# Side-chain variants of a minibinder against lex-1

The target is the lipooligosaccharide biosynthesis protein lex-1 from Phyllobacteriaceae, possibly represented here by a single domain. Its site combines a largely hydrophobic helical stretch, aromatic side chains on nearby strands, and loops of mixed polarity.

Target sequence: MRIYFINLDRSPGRLDWFMAQVAGMDVLTVRVPAVDARQLPEHEFERLRRLSSGVNSMSPAEMACLLSHRKAWTLVADGEDDWAFVAEDDIHFSADAASFLRSDRWIPAGVDIVRAETDLAWAELSHKTWGEPAGHELRRLKSAQLGSAGYFVSRRAARRLLDYTERYCEPADVILYSPERGILEELVVLQLMPAFCIQDMWALNATVGGSLTSQIAQDRRHFHRSDPRSARRRGMAKLTHEFWRVGRQLATPFRMAVLATARQSVFKKVSIDLTAQSDTQRAG

Starting binder, 65 residues: MEELIKFLETLPDQDVLDAYLLVLNKVTRAKYHDFYYSSEFLEIYKATKSVLVKNGVVDEKGEDL

Computed backbone of the complex, before any changes:
């Protein structure tokens, strides 16, 4: 298994920092030159915009990021390894990372993607456990997640992602992890818990409650009227009968849909242990 | 609101917590969903949080106790 990390040519400091972290892990590491939004031709921006859903306009940086991940997926799909790790150059690795990056033997059969990063937020997860590799936990991811900075992808899933994004484009994390606007429900995507990587911006940010409050205030102006059935129609038909039966006994169908959906999931905060020493000191 | 709170008080704390976290996750991820934010959604968020704080499950900021 190889690491493919996305790095801009104009960011040699991030390159050096990333390579220093992985140097002690004894894992083949391949640099993927990132697509630079400043150098992307206008006709490429126009092409990607026509392939977008139009729900939210992609920024030039988001378009370049998607194209960079497509470069990594091409290398994985055309490569010889069954599994690869795709990374962005701004992540911190925990001490646990090396054991997962050296081998794909811990990944259960029938899995397409394993998310290995966190933004320290809660995730909606399956009740079913998929495994407990090295004292971690694997559960199927059921909710959208921010970021595309650290994940395992199978060779088959990389090809599937290339085919999907040939005619449909959204930000890379939307493609990977959105149930409604991406491929999350069509693939088997697991969350590794604890995660073993985290982006700089989350590692330095300690104000979770304040950020949530600001998010709610900012999003009020952009929300549409509620339509809980549109989201659930994409999800699973197995909950439909339970919603109608319970909803007739309670105040509103929307409140009953929320309760029924919540019971079908486990909610966990995706943690990371950053007490790790230098990755070059693999004395453990 | 008070009617919703009284109903939530009849439920196990785990059911109320799961509903709170579902709603919280949707709000913080709104740009990634077609799920629409509404006054009813905000009411569920506030009501579930209120019950969980009263029962000592989370603090006033919504953090685990």
């Amino acid at each position: 298994m190889r690491i493919y990390f996305i790095n801009l040519d104009r960011s040699p400091g991030r390159l050096d920092w990333f390579m220093a972290q992985v140097a002690g892990m004894d894992v083949l590491t391949v640099r993927v030159p990132a697509v630079d939004a400043r150098q992307l031709p206008e006709h490429e921006f126009e092409r990607l915009r026509r392939l977008s859903s139009g729900v939210n306009s992609m920024s030039p940086a988001e378009m370049a990021c998607l194209l960079s991940h497509r470069k990594a997926w091409t290398l994985v799909a055309d490569g010889e390894d069954d599994w690869a790790f795709v990374a962005e150059d701004d992540i911190h690795f925990s001490a646990d990372a090396a054991s997962f990056l050296r081998s794909d033997r811990w990944i259960p059969a029938g899995v397409d993607i394993v998310r290995a990063e966190t933004d320290l937020a809660w995730a909606e997860l399956s009740h079913k456990t998929w495994g407990e590799p090295a004292g971690h936990e694997l559960r199927r991811l059921k909710s959208a997640q921010l970021g595309s900075a650290g994940y395992f992808v199978s060779r088959r899933a990389a090809r599937r992602l290339l085919d999907y994004t040939e005619r449909y484009c959204e930000p890379a994390d939307v493609i990977l992890y959105s149930p409604e606007r991406g491929i999350l429900e069509e693939l088997v995507v697991l969350q590794l818990m604890p995660a073993f990587c985290i982006q700089d911006m989350w590692a330095l940010n300690a104000t979770v409650g304040g950020s949530l409050t600001s998010q709610i205030a900012q999003d009020r102006r952009h929300f549409h009227r509620s339509d809980p059935r549109s989201a659930r129609r994409r999800g699973m038909a197995k909950l439909t009968h339970e919603f109608w039966r319970v909803g007739r006994q309670l105040a509103t169908p929307f409140r009953m849909a929320v309760l029924a959906t919540a019971r079908q999931s486990v909610f966990k905060k995706v943690s990371i242990d950053l007490t790790a020493q230098s990755d070059t000191q693999r004395a453990g | 609101m008070e009617e919703l709170i009284k109903f939530l008080e009849t439920l196990p704390d785990q059911d109320v917590l799961d509903a709170y976290l579902l709603v919280l996750n949707k709000v913080t991820r709104a740009k990634y969903h077609d799920f629409y934010y509404s006054s009813e959604f905000l009411e569920i968020y506030k009501a579930t949080k209120s019950v969980l704080v009263k029962n000592g499950v989370v603090d006033e900021k919504g953090e685990d106790l």

In the starting model, binder helices 1 and 3 meet the target helix bearing Phe254, Arg255 and Leu259. Binder helix 2 runs from target Arg263, past Phe267 and Trp122, to the loops around Ala144 and Ser178. All structures and binding outcomes are computational estimates, and none has been measured. Each variant is built from and compared with the template, the best design up to that point.

## 1. I44A

The I44A swap in binder helix 3 is expected to reduce affinity. Ile44 lies against target Phe254 and Arg255, and the alanine variant cannot be placed reliably. The starting interface may depend on this nonpolar bulk, and the template keeps isoleucine.

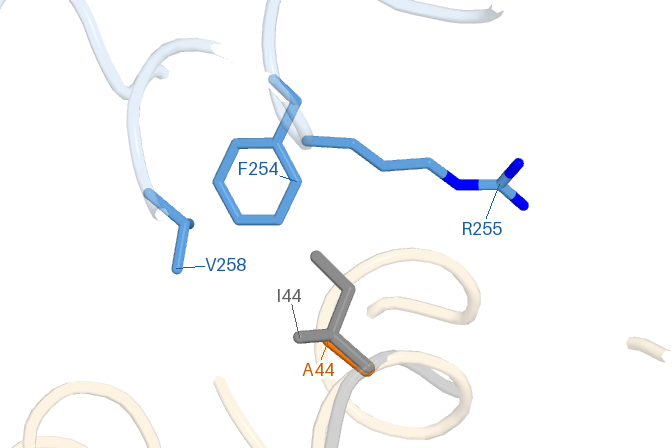
I44A overlaid on the template pose near target Phe254, Arg255 and Val258, with the old side chain gray, the new one orange and target residues blue. Each close-up shows one of several predicted models, with close polar atoms joined by dashes; the text counts only contacts that most of the models share.

## 2. D15G

Predicted affinity decreases with D15G in helix 2. Binder Asp15 forms a salt bridge with target Arg263, whereas the variant has no dependable bound model. Glycine removes the charge and tends to loosen helices, either of which could account for the result. Asp15 stays.

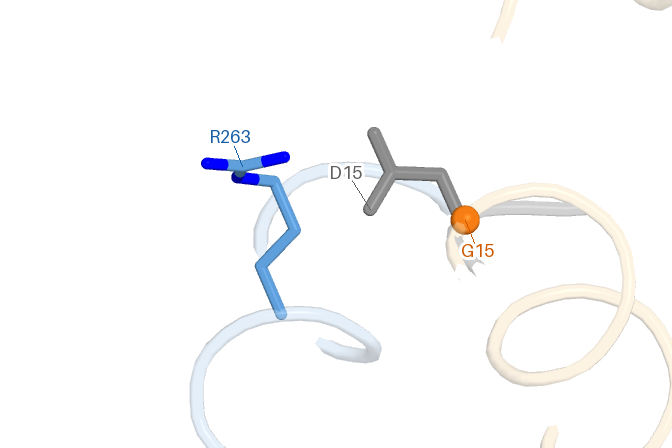
D15G overlaid on the template pose beside target Arg263.

## 3. N25L

N25L, midway along helix 2, gives a poorer predicted binder. The amide of binder Asn25 hydrogen-bonds to target Ser143, which the similarly sized leucine side chain cannot do. That loss is a plausible cause, although the variant's position is too uncertain to confirm it. The swap is dropped.

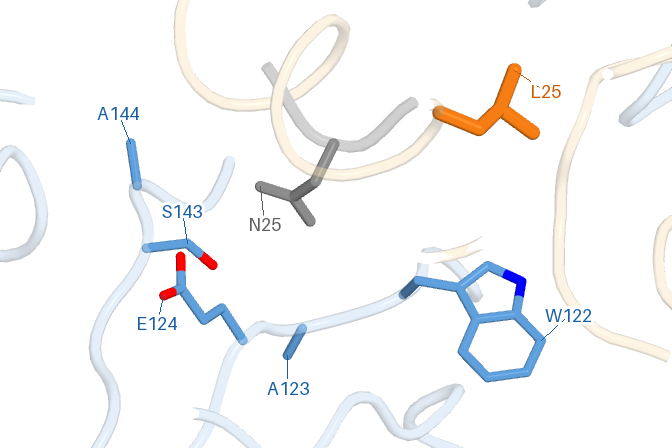
N25L overlaid on the template pose near target Trp122, Glu124, Ser143 and Ala144.

## 4. N25A

The N25A variant scores below the template. It also lacks the amide that reaches target Ser143, and its binding mode is unresolved. Since both small and large nonpolar replacements fare worse, missing polarity seems a likelier explanation than crowding. Asn25 is retained.

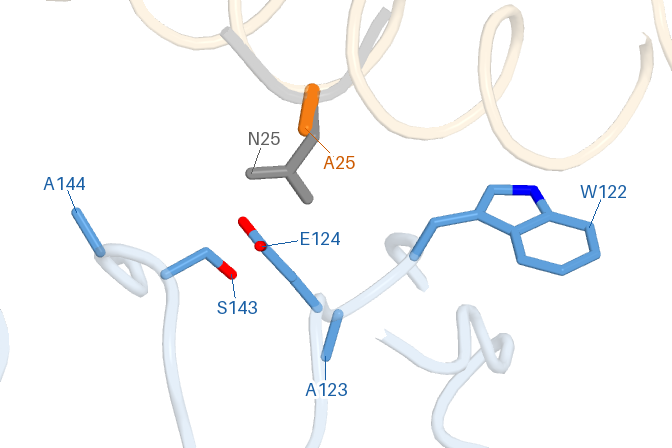
N25A overlaid on the template pose near target Trp122, Glu124, Ser143 and Ala144.

## 5. R29F

With R29F in helix 2, predicted affinity increases greatly. Binder Arg29 pairs with target Asp119 and rests against Leu146. Phenylalanine gives up the salt bridge but settles among target Ala144, Gln145, Leu146, Val174 and Ser178, suggesting that this uncharged pocket suits a broad hydrophobic ring better than a cation.

The binder also repositions. Its Asn25 now hydrogen-bonds to the backbone of target Ala144, and its His33 meets target Pro171 and hydrogen-bonds to Asp173. In exchange, binder Tyr32 leaves target Ala144 and Asp173, and binder Leu22 leaves target Val258. This variant becomes the template.

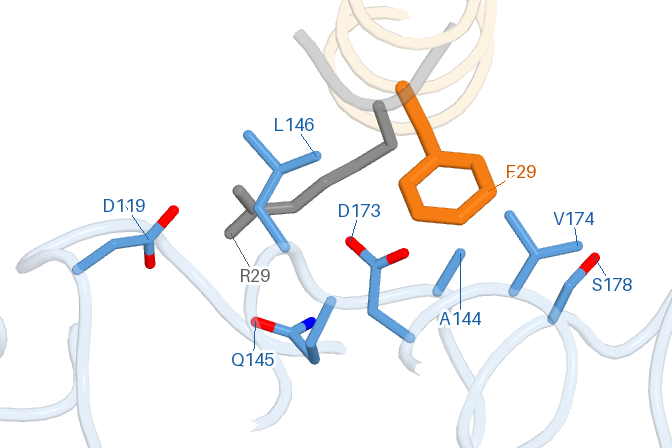
R29F among target Asp119, Ala144, Gln145, Leu146, Val174 and Ser178.

## 6. L8F

L8F in helix 1 is expected to enhance affinity. Binder Leu8 has no consistent partner, but phenylalanine reaches target Leu259, probably extending the hydrophobic cover over that helix. As the pose adjusts, binder Phe7 gains contact with target Arg255, binder Val23 with target Val258, and binder Phe41 with target Trp244. The template now carries L8F and R29F.

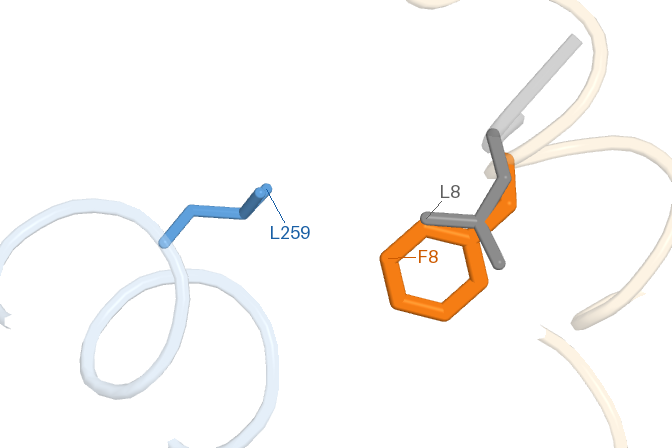
L8F beside target Leu259.

## 7. F8I, N25Q and F41I

Combining F8I, N25Q and F41I, one in each helix, yields a much poorer predicted binder. Neither isoleucine holds a stable contact, so position 8 loses target Leu259 and position 41 loses target Trp244 and Phe254. Gln25 lies against target Ser143 without the hydrogen bond to Ala144. The displaced binder also loses its Val23 contact with target Val258 and its Asp64 salt bridge to target Lys269.

Isoleucine may lack the reach of the rings, and glutamine may be too long, but their effects cannot be separated. None of the swaps is kept.

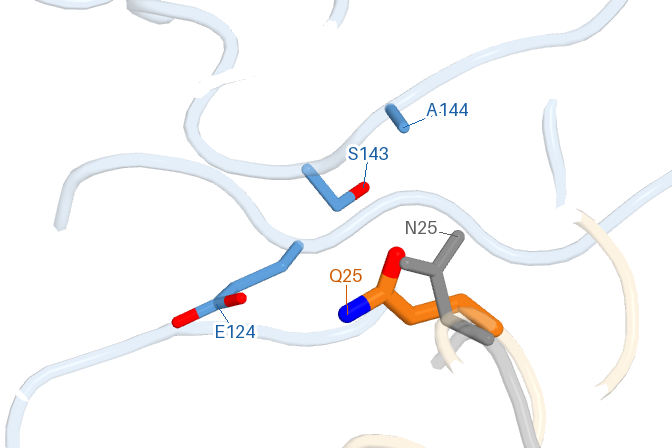
N25Q near target Glu124, Ser143 and Ala144, with the template overlaid on the variant's pose.

## 8. D18N

D18N in helix 2 leaves predicted affinity about the same. Aspartate and asparagine both sit against target Phe267 despite a change in pose, so the negative charge appears dispensable here. The template is unchanged.

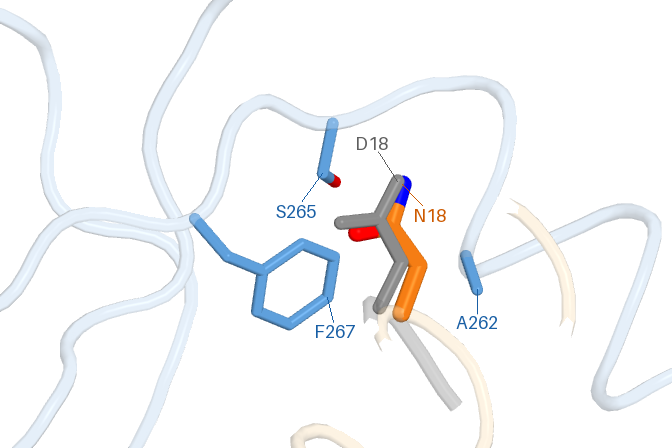
D18N near target Ala262, Ser265 and Phe267.

## 9. F7I, D15E and D64S

The variant with F7I, D15E and D64S scores about level with the template. In helix 1, Phe7 covers target Arg255, Met256 and Leu259, of which isoleucine keeps only Arg255. Glu15 preserves the salt bridge to target Arg263. In the binder's tail, Asp64 contacts target Trp122 and pairs with Lys269, while serine only grazes Trp122. Binder Phe41 also moves off target Trp244.

The lost contacts may be peripheral, or the swaps may offset one another. The variant is not carried forward.

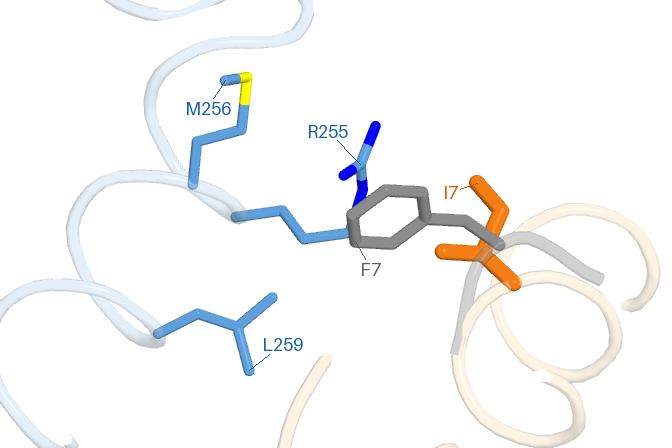
F7I beside target Arg255, Met256 and Leu259.

## 10. F29L

Predicted affinity decreases with F29L. Leucine keeps target Ala144 and Leu146 but misses Gln145, Val174 and Ser178, and a new contact between binder Tyr37 and target Phe223 in the altered pose evidently does not compensate. The pocket appears to favor the size and shape of the ring beyond hydrophobicity alone. Phe29 remains.

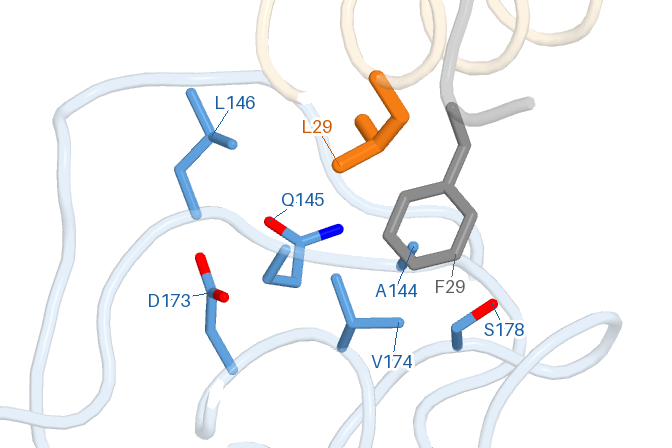
F29L among target Ala144, Gln145, Leu146, Val174 and Ser178.

## 11. Y37F

Y37F, in the loop between helices 2 and 3, is expected to have little effect on affinity. Although the pose changes, neither ring engages the target consistently, which suggests that the hydroxyl contributes little. The template keeps tyrosine.

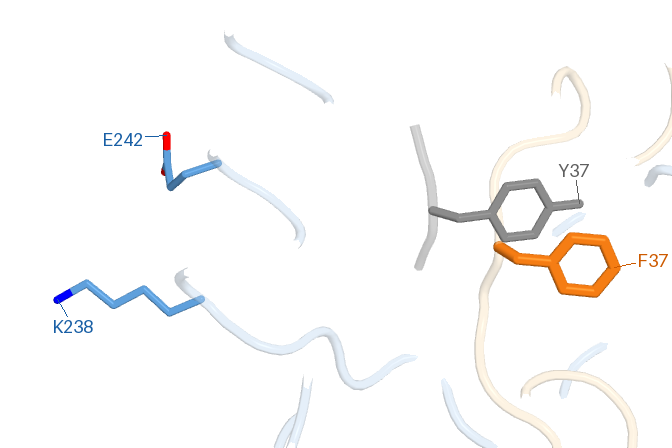
Y37F with target Lys238 and Glu242.

## 12. I44A

On the template containing Phe8 and Phe29, I44A gives a comparable predicted binder. Ile44 contacts target Phe254, Arg255 and Val258, whereas alanine just brushes Phe254, and binder Phe8 slips off target Leu259. The same swap lowers predicted affinity in the starting design, so the improved interface may depend less on this side chain. Ile44 is nevertheless retained.

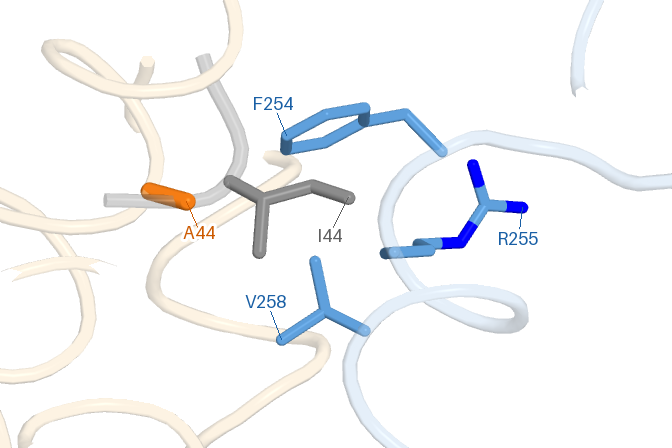
I44A beside target Phe254, Arg255 and Val258.

## 13. F8S, A19S and V23D

Together, F8S, A19S and V23D are expected to reduce affinity sharply. In the template, binder Phe8 meets target Leu259, while on helix 2 Val23 meets target Val258 and Ala19 lightly touches target Val258, Leu259 and Ala262. No trustworthy complex emerges for the variant.

Polar groups, especially a carboxylate, are probably costly to bury against this nonpolar surface, though no single swap can be blamed. All are discarded.

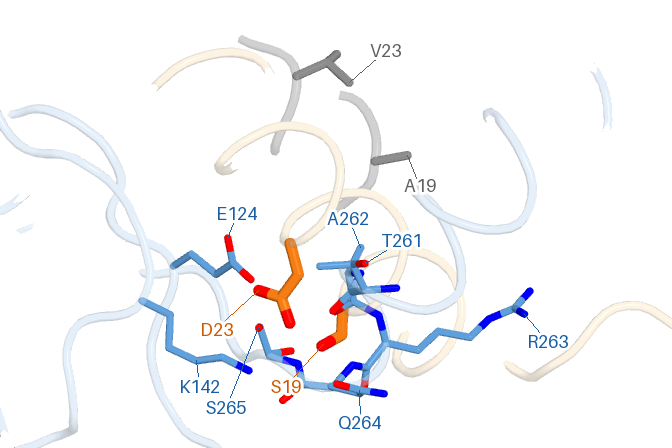
A19S and V23D overlaid on the template pose near target Glu124, Thr261, Ala262 and Arg263.

## 14. Y36K

Predicted affinity is essentially unchanged by the loop swap Y36K. Binder Tyr36 lies against target Ala237 and Lys238 and makes a backbone hydrogen bond to Arg181. Lysine only skims target Arg181 and Thr240, and binder Phe41 shifts away from target Trp244. The contacts do not explain why these losses are tolerated. Tyr36 stays.

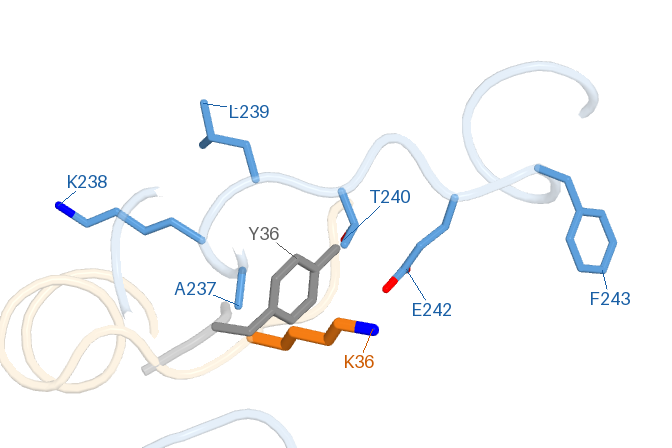
Y36K near target Ala237, Lys238 and Thr240.

## 15. F35L

F35L, in the same loop, scores on a par with the template. Phenylalanine contacts target Asn56, Val174 and Arg181, and leucine keeps only Arg181. In the adjusted pose, binder Asp64 also loses its salt bridge to target Lys269. The ring seems less important here than at position 29, but the template stands.

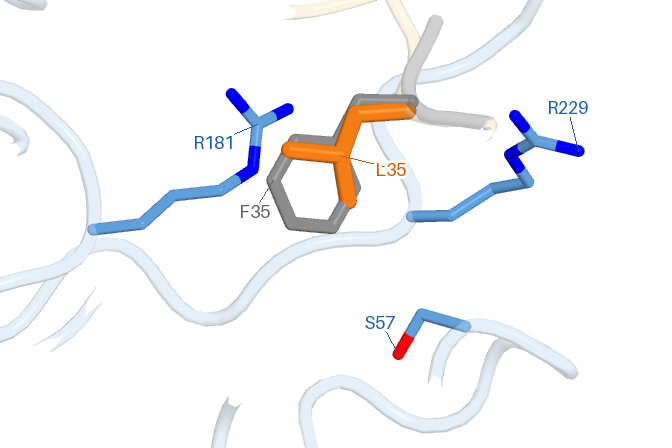
F35L near target Ser57, Arg181 and Arg229, with the template overlaid on the variant's pose.

## 16. D15E, L22Y and D64V

The variant carrying D15E, L22Y and D64V is a better predicted binder. In helix 2, Leu22 contacts target Thr261, Ala262 and Phe267, and tyrosine trades Ala262 for Glu124 and Val258. Glu15 maintains the salt bridge to target Arg263, while Val64 stays against target Trp122 without pairing with Lys269. The binder moves, and its Phe41 loses target Trp244.

A ring with a polar tip may suit the mixed surface around position 22, and valine may suit the indole of Trp122. No variant isolates these swaps, so the gain belongs to the set, which is carried forward whole.

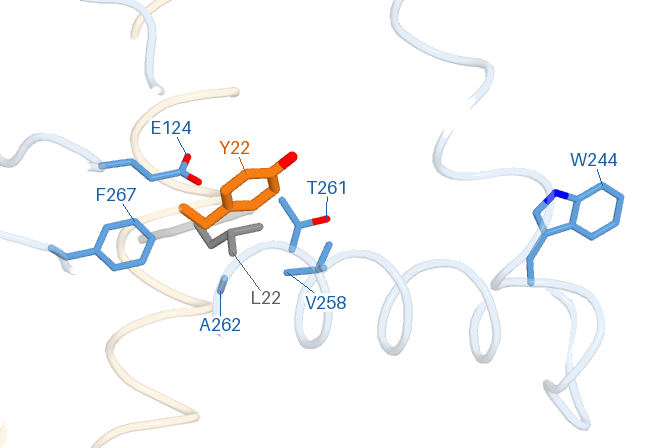
L22Y among target Glu124, Val258, Thr261, Ala262 and Phe267.

## Final design and interface preferences

Variant 16 is the best overall and scores far above the start, from which it differs by L8F, D15E, L22Y, R29F and D64V. Its interface is modelled with confidence.

Final sequence: MEELIKFFETLPDQEVLDAYLYVLNKVTFAKYHDFYYSSEFLEIYKATKSVLVKNGVVDEKGEVL

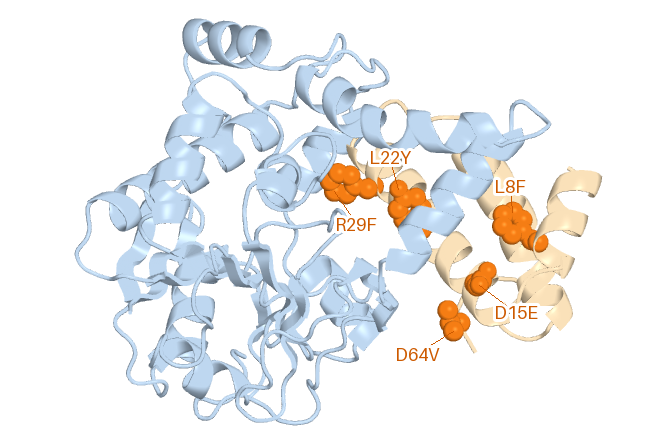
The final complex, with the target pale blue, the binder pale orange and side chains that differ from the start as orange spheres.

The predictions most strongly favor phenylalanine at binder position 29, in the pocket around target Ala144, Leu146 and Val174. They also favor hydrophobic cover of the target helix, with binder Phe8 on Leu259, supported by binder Val23 on Val258 and binder Phe41 and Ile44 on Phe254. The preferred polar contacts are asparagine at position 25, hydrogen-bonded to the target loop, and an acidic residue at position 15, opposite target Arg263. Binder Tyr22 is favored in combination with Glu15 and Val64.

Binder positions 18 and 35 to 37 tolerate the swaps tried. For predicted affinity, the choices to avoid are arginine or leucine at 29, leucine or alanine at 25, glycine at 15, alanine at 44 in an otherwise unimproved interface, and combinations that shrink the rings at 8 and 41 or make the hydrophobic face polar.